# Designing a minibinder for a bacterial ketopantoate reductase C-terminal domain-containing protein

Target sequence: MSSTNWLGPFEPRNTPIPVVREAAELIIAGGLKAEALEDARPAQWSKLIFNSSVNGVSALTGLPHSPHFAAEEKLSDLGHVLHELIEEGKKVAAAVGIKLHEDPWEMNKIGAMTNHPPSMLYDIRHQLPTEVEFLSGAIAREAQRVGASAPLHSAVYRLIKGKEAAWNFRDENQPVAAHG

Starting binder: MRERVRRLARSGRLDAALADPSVRREFLDIIEDLVRSGIILLPTSSPYYSDGLAQFRAEVEEVARRHAAQ

In silico complex, binder last:
């Protein structure tokens, strides 16, 4: 089942809304779901918080997006981590002035039913560079920019960078490759 | 001029036509060009793809596969 494609204007170009709507209508005519938004940033932040939290935890634990991520009644250990990462992301979004388009916790609950491996888990399993800089890293940078706090996302970012660095680790008789 | 894609859309036949690789390429080109030129944003809610274009391409390919089996 496909998810909704949220389209919005690129603010620096001041794109007219009818252009955004025409694109959304074309996508719908192609058999996909789409919605034209007057401002894409609420949807971008919903996606950023959701993806950052799920991908980071999955990459660190080796688990796909599974029910452990969203057990509500007595949150599992991972459920607590996901909840706190998402709440931290929501606080950063609020500090930036963004009212989220969709609740990332609700998005997490739906996705946890799939057991599908997120892209960052695939990257880690195959020793490919991850996009963590543009996920939890982006949340941490935005928090710094607006004077908010994002210690959990910063920790996730740094731990994933550590996992990448570990791919080139050598014993004490050989240099250890640095990661940026 | 991507007029073929727009004609198929107006006639309600675009989804089925995505099984044709040339139509699919034209359709993808329209949306991807808008995103790459900085005219629209295409965010996605899926953690399974790194950007909205990757998810969009995968969804278009799924539609194409469904119709190609006909």
């Amino acid at each position: 089942m496909s998810s909704t494609n949220w389209l919005g204007p690129f603010e620096p170009r001041n794109t007219p809304i009818p252009v955004v709507r025409e694109a959304a209508e074309l996508i719908i005519a192609g058999g996909l779901k789409a919605e034209a938004l007057e401002d894409a940033r609420p949807a971008q932040w919903s996606k950023l918080i959701f993806n950052s939290s799920v991908n980071g935890v999955s990459a660190l634990t080796g688990l796909p997006h599974s029910p452990h991520f969203a057990a509500e009644e007595k949150l599992s250990d991972l459920g607590h981590v996901l909840h706190e990462l998402i709440e931290e992301g929501k606080k950063v979004a609020a500090a930036v002035g963004i009212k989220l388009h969709e609740d990332p916790w609700e998005m997490n609950k739906i996705g946890a039913m799939t057991n599908h491996p997120p892209s960052m888990l695939y990257d880690i399993r195959h020793q490919l560079p991850t996009e963590v800089e543009f996920l939890s890293g982006a949340i941490a940078r935005e928090a710094q920019r607006v004077g908010a706090s994002a210690p959990l996302h910063s920790a996730v970012y740094r731990l994933i960078k550590g996992k990448e660095a570990a791919w080139n680790f050598r014993d004490e008789n050989q240099p250890v490759a640095a990661h940026g | 001029m991507r007029e073929r894609v727009r004609r198929l859309a107006r006639s309600g036949r675009l989804d089925a036509a995505l099984a044709d690789p040339s139509v699919r390429r034209e359709f993808l080109d329209i949306i991807e060009d808008l995103v790459r030129s900085g005219i629209i944003l295409l965010p996605t809610s899926s953690p399974y793809y790194s950007d909205g274009l990757a998810q969009f391409r995968a969804e278009v390919e799924e539609v194409a596969r469904r119709h190609a089996a006909q």

All structures and binding effects here were computed, not measured.

## The binder's strand and its neighbors

Following P43V, predicted binding was greatly enhanced. The binder's proline had rested against target Q44 and K47. Valine kept those contacts, packed against target W6 and hydrogen-bonded to it, backbone to backbone. Binder S45 also paired with target T4. Proline lacks a backbone NH, so replacing it probably let the strands pair further. This mutant became the reference.

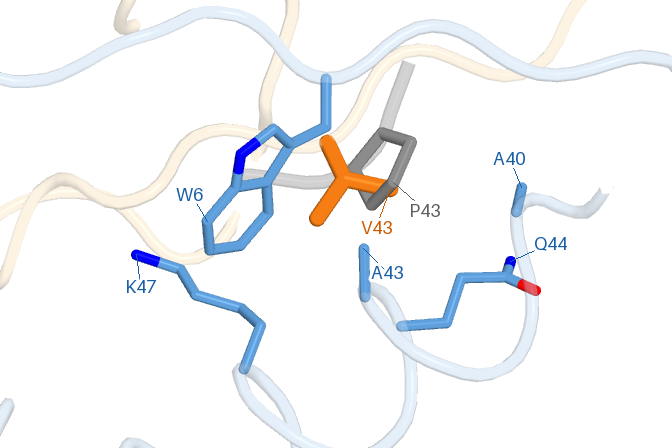
P43V, with the old side chain in gray, the new one in orange, and target residues including W6, Q44 and K47 in blue. In every panel, a dashed line is a polar contact in that particular model; the text goes by what most predictions agree on, which may be fewer bonds.

Bottom line on L14E, I31E and S46L: far poorer predicted binding. No reliable pose emerged. Binder L14 had covered target A29 and G30, I31 had touched target A23 and I27, and S46 had bonded to target K47. Putting charges against that nonpolar helix was a plausible cause.

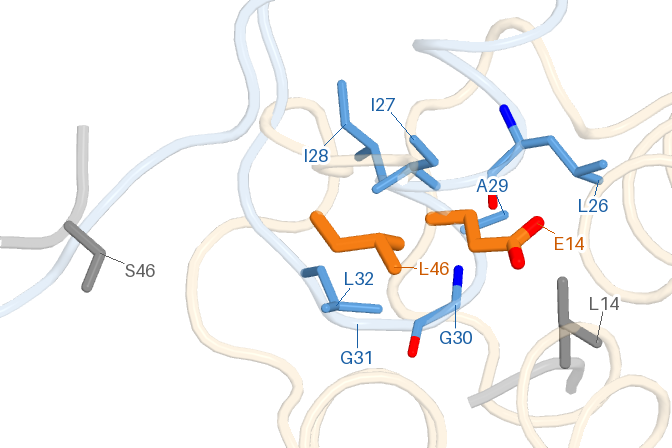
L14E and S46L laid onto the earlier pose, with target residues L26 through L32.

The I40L and V60A replacements spared predicted affinity. Leucine kept isoleucine's contacts with target L7 and V20 and added A23, while alanine nearly lost touch with target L32. The reference stayed.

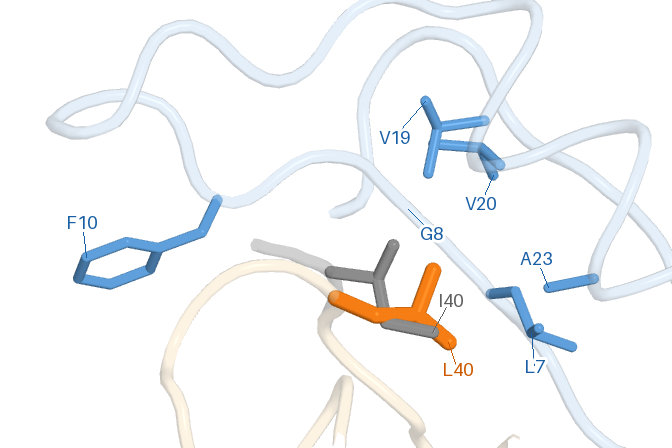
I40L with target L7, V20 and A23.

## The loops and the third helix

Following I39Q, P47G and Y48E, modelled binding was essentially unaltered, and the reference stood. Binder position 39 still bonded to target F10 and T15 through its backbone, which may explain the tolerance. Glycine loosened the contact with target F50, and glutamate lost tyrosine's hydrogen bond to target T114 but still touched H116.

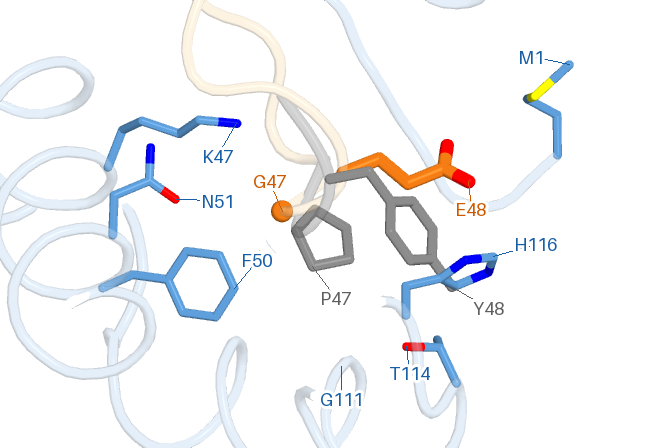
Y48E and P47G with target F50, T114 and H116.

Bottom line on S37M and L41V: improved predicted binding, and a new reference. Methionine kept the backbone bond to target R13. Valine stayed paired with target G8 and packed against F10 and A40, trading P9 for Q44. Its β-branched shape suits strands, which may have helped, though neither replacement was tested alone.

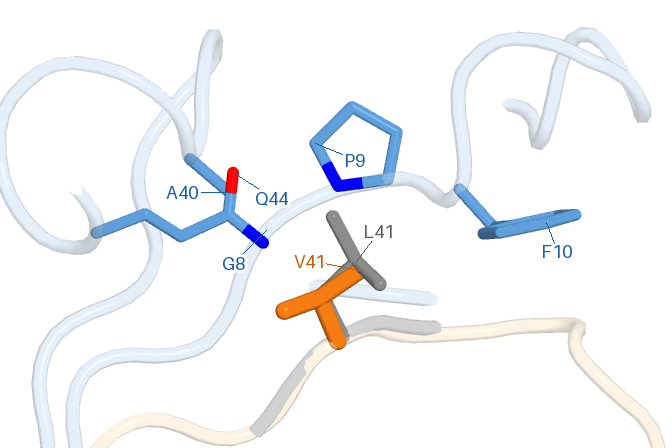
L41V with target G8, P9, F10, A40 and Q44.

The R2S, F27W and T44S replacements boosted predicted affinity and were carried forward. Binder position 2 had no lasting target contact either way, and position 44 kept its backbone bond to target K47. Like phenylalanine, tryptophan lay against target I27, G30 and L32, but its ring NH could also bond to the backbone of target L26, a possible source of the gain.

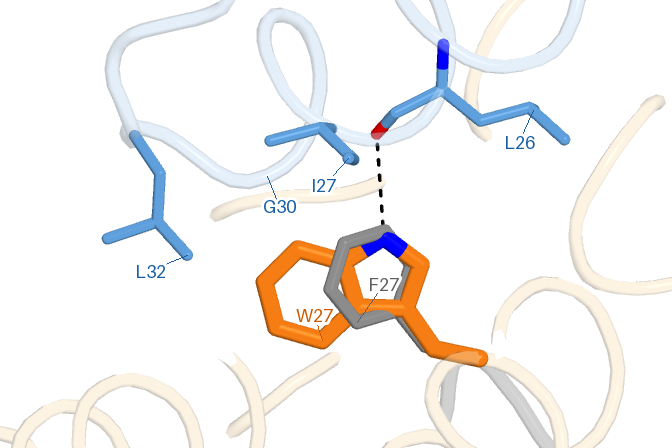
F27W with target L26, I27, G30 and L32.

## Along the strand and the last helix

Following V43A and F56M, predicted binding was sharply reduced. Alanine kept the backbone bond to target W6 but no longer packed against W6, A43 or K47. Methionine kept phenylalanine's contact with target I27 but lost L32. Thinner packing at either site could have been responsible.

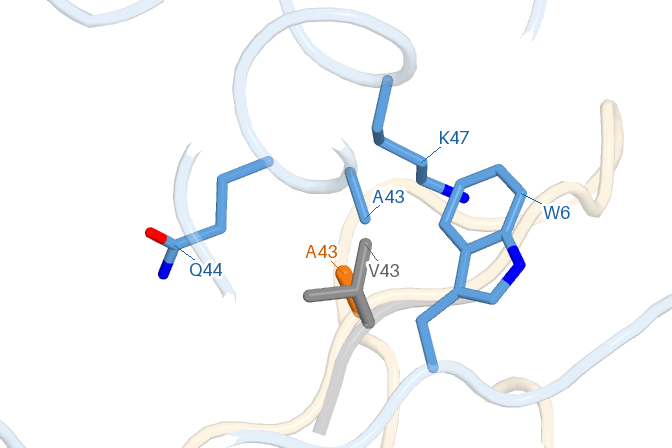
V43A with target W6, A43, Q44 and K47.

Bottom line on I39N, V41T and S44P: poorer predicted binding. Asparagine lost the backbone pairing with target F10. Threonine bonded to the backbone of target P9 but gave up packing against F10 and Q44, while proline kept the bond to target K47. The looser hold around F10 may have mattered.

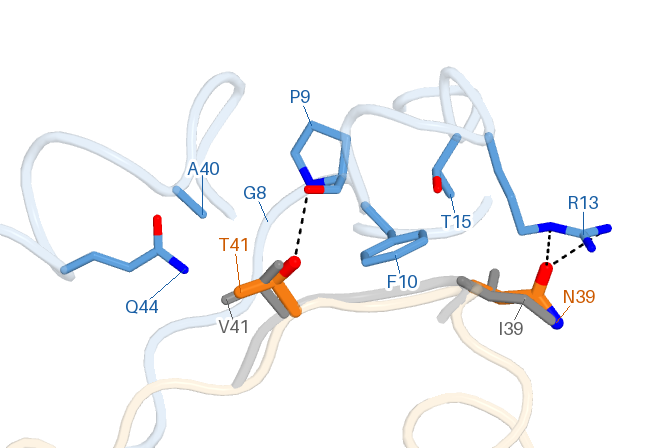
V41T and I39N with target P9, F10, T15 and Q44.

The S50W and Q55L replacements compromised predicted affinity. Where serine had only grazed the target, tryptophan pressed against its N51 and L135. Leucine could not make glutamine's hydrogen bonds to target T4 and N5 and offered little packing in return, a possible cost.

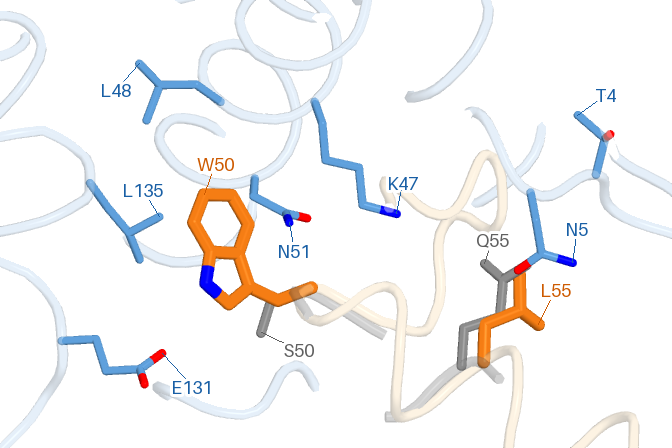
S50W and Q55L with target T4, N5, N51 and L135.

Following I40F and F56M, computed binding fell steeply. Binder position 40 left target V20 to pair with G8 and touch F10 and Q44, while binder I39 lost its pairing with F10. This suggested that the strand had slipped to accommodate the ring. Methionine again lost target L32, so the blame could not be assigned.

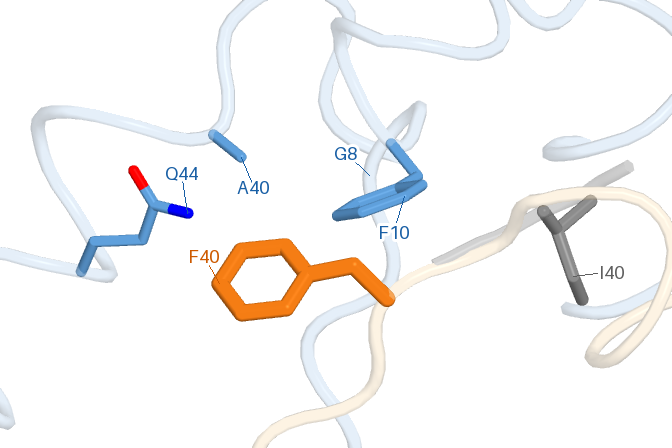
I40F with target G8, F10 and Q44, the old binder laid onto the new pose.

Bottom line on M37Y and S45Y: weaker predicted binding. Position 37 of the binder still bonded to target R13. Y45 touched target W6 and M107 but lost serine's backbone and side-chain bonds to target T4, perhaps fraying this end of the strand pairing.

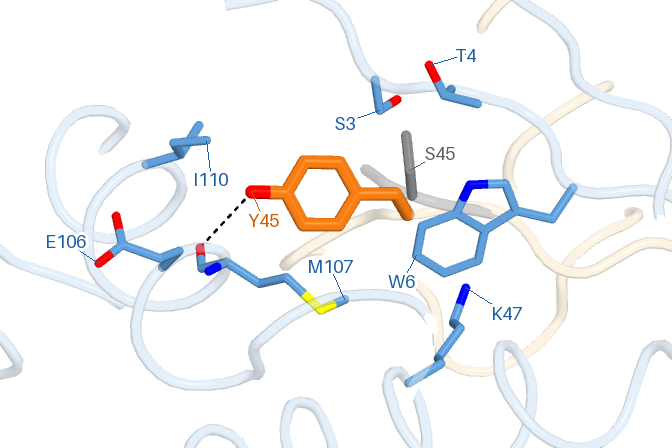
S45Y with target T4, W6 and M107.

The A9Y, M37E and V41Q replacements left predicted affinity about the same, and none was kept. Tyrosine reached further than alanine, bonding to target E25, and glutamate retained the backbone bond to target R13. Glutamine kept valine's contacts with target G8, F10 and A40 and bonded to P9 and Q44. Losses elsewhere, including binder D15's bond to target A29, may have offset these additions.

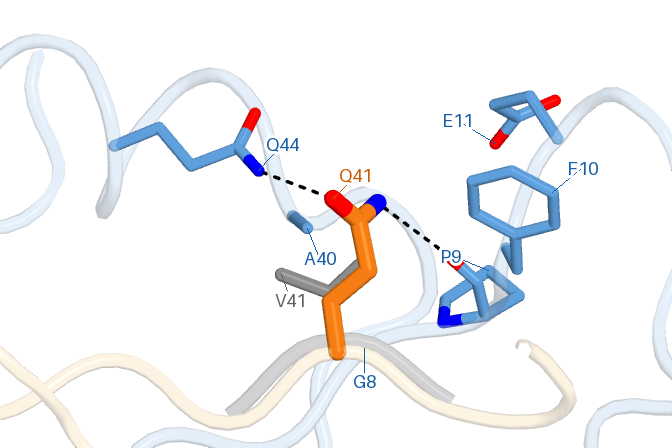
V41Q with target G8, P9, F10, A40 and Q44.

## The strand and the outer contacts

Following D15E and V41W, predicted binding was greatly reduced. The pose shifted: tryptophan abandoned target G8, F10 and A40 for N5, L7 and I27, probably because it was too bulky for valine's site. Glutamate lost the backbone bond to target A29, and binder W27 came away from target I27 and L32.

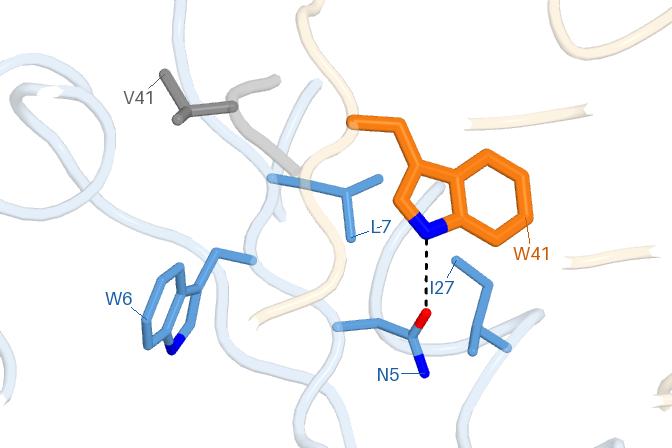
V41W with target N5, L7 and I27, the old binder laid onto the new pose.

Bottom line on A9K, D15S and S45A: poorer predicted binding. Lysine only brushed target E25, and S15 lost the backbone bond to target A29. A45 stayed paired with target T4 but lacked the hydroxyl for serine's additional bond, which may have contributed.

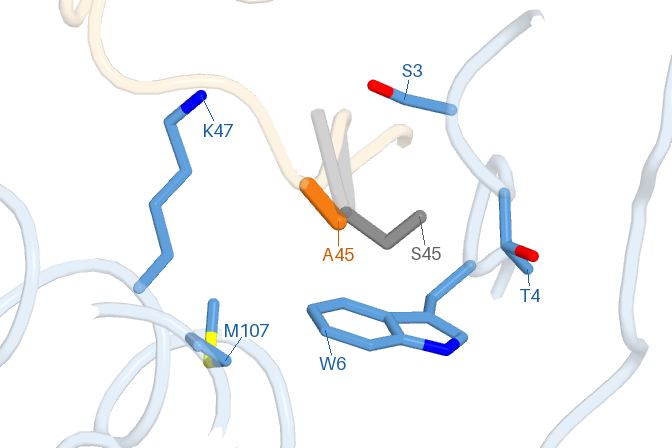
S45A with target T4 and W6.

The Y49F, S50D and Q55F replacements raised predicted affinity and were kept. F49 preserved the backbone bond to target K47. Aspartate turned a glancing contact into packing against target N51 and a hydrogen bond to S119. F55 gave up glutamine's hydrogen bonds but, unlike leucine earlier, packed against target S3 and N5, perhaps making up for them.

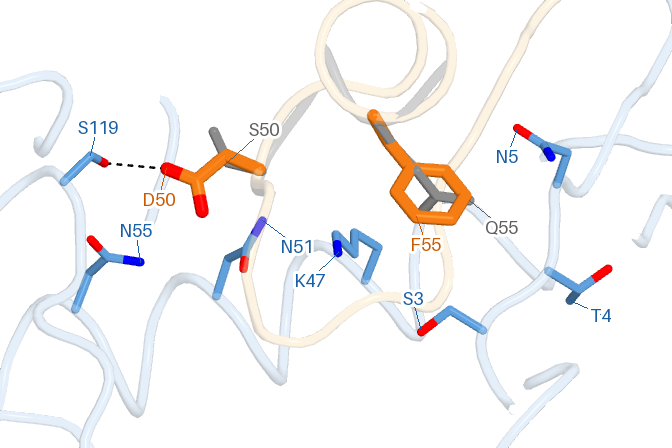
S50D and Q55F with target S3, N5, N51 and S119.

## The whole interface

That mutant was the best overall, with a confidently modelled interface and far better predicted binding than the start. It carried R2S, F27W, S37M, L41V, P43V, T44S, Y49F, S50D and Q55F.

Final binder: MSERVRRLARSGRLDAALADPSVRREWLDIIEDLVRMGIIVLVSSSPYFDDGLAFFRAEVEEVARRHAAQ

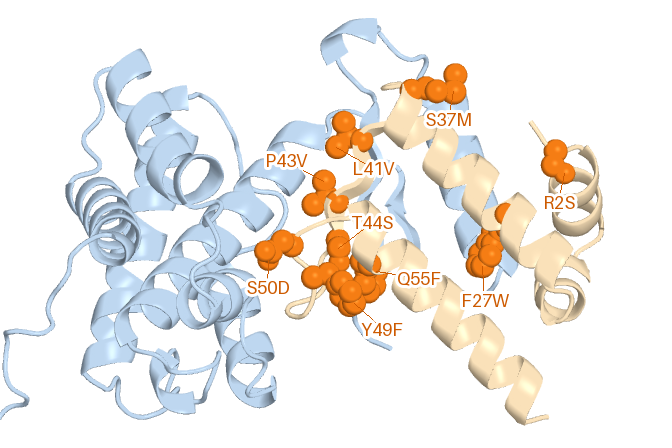
The final complex, with the target in pale blue, the binder in pale orange, and side chains that differ from the start as orange spheres.

The predictions favor backbone pairing from binder positions 39, 41, 43 and 45 to target F10, G8, W6 and T4. Valine at 43 has the clearest support, as the only replacement tested alone. The others came in groups, which pointed to isoleucine or leucine at 40, valine or glutamine at 41, and serine at 45.

Against the target's helix and neighboring L32, the predictions favor nonpolar side chains at binder positions 14 and 31, tryptophan at 27 and phenylalanine at 56. At the edges, aspartate at 50 and phenylalanine at 55 did well together with F49.

They argue against proline at binder position 43 and, more tentatively, against large rings at 40, 41 or 45, charges at 14 and 31, and thinner packing at 43 or 56.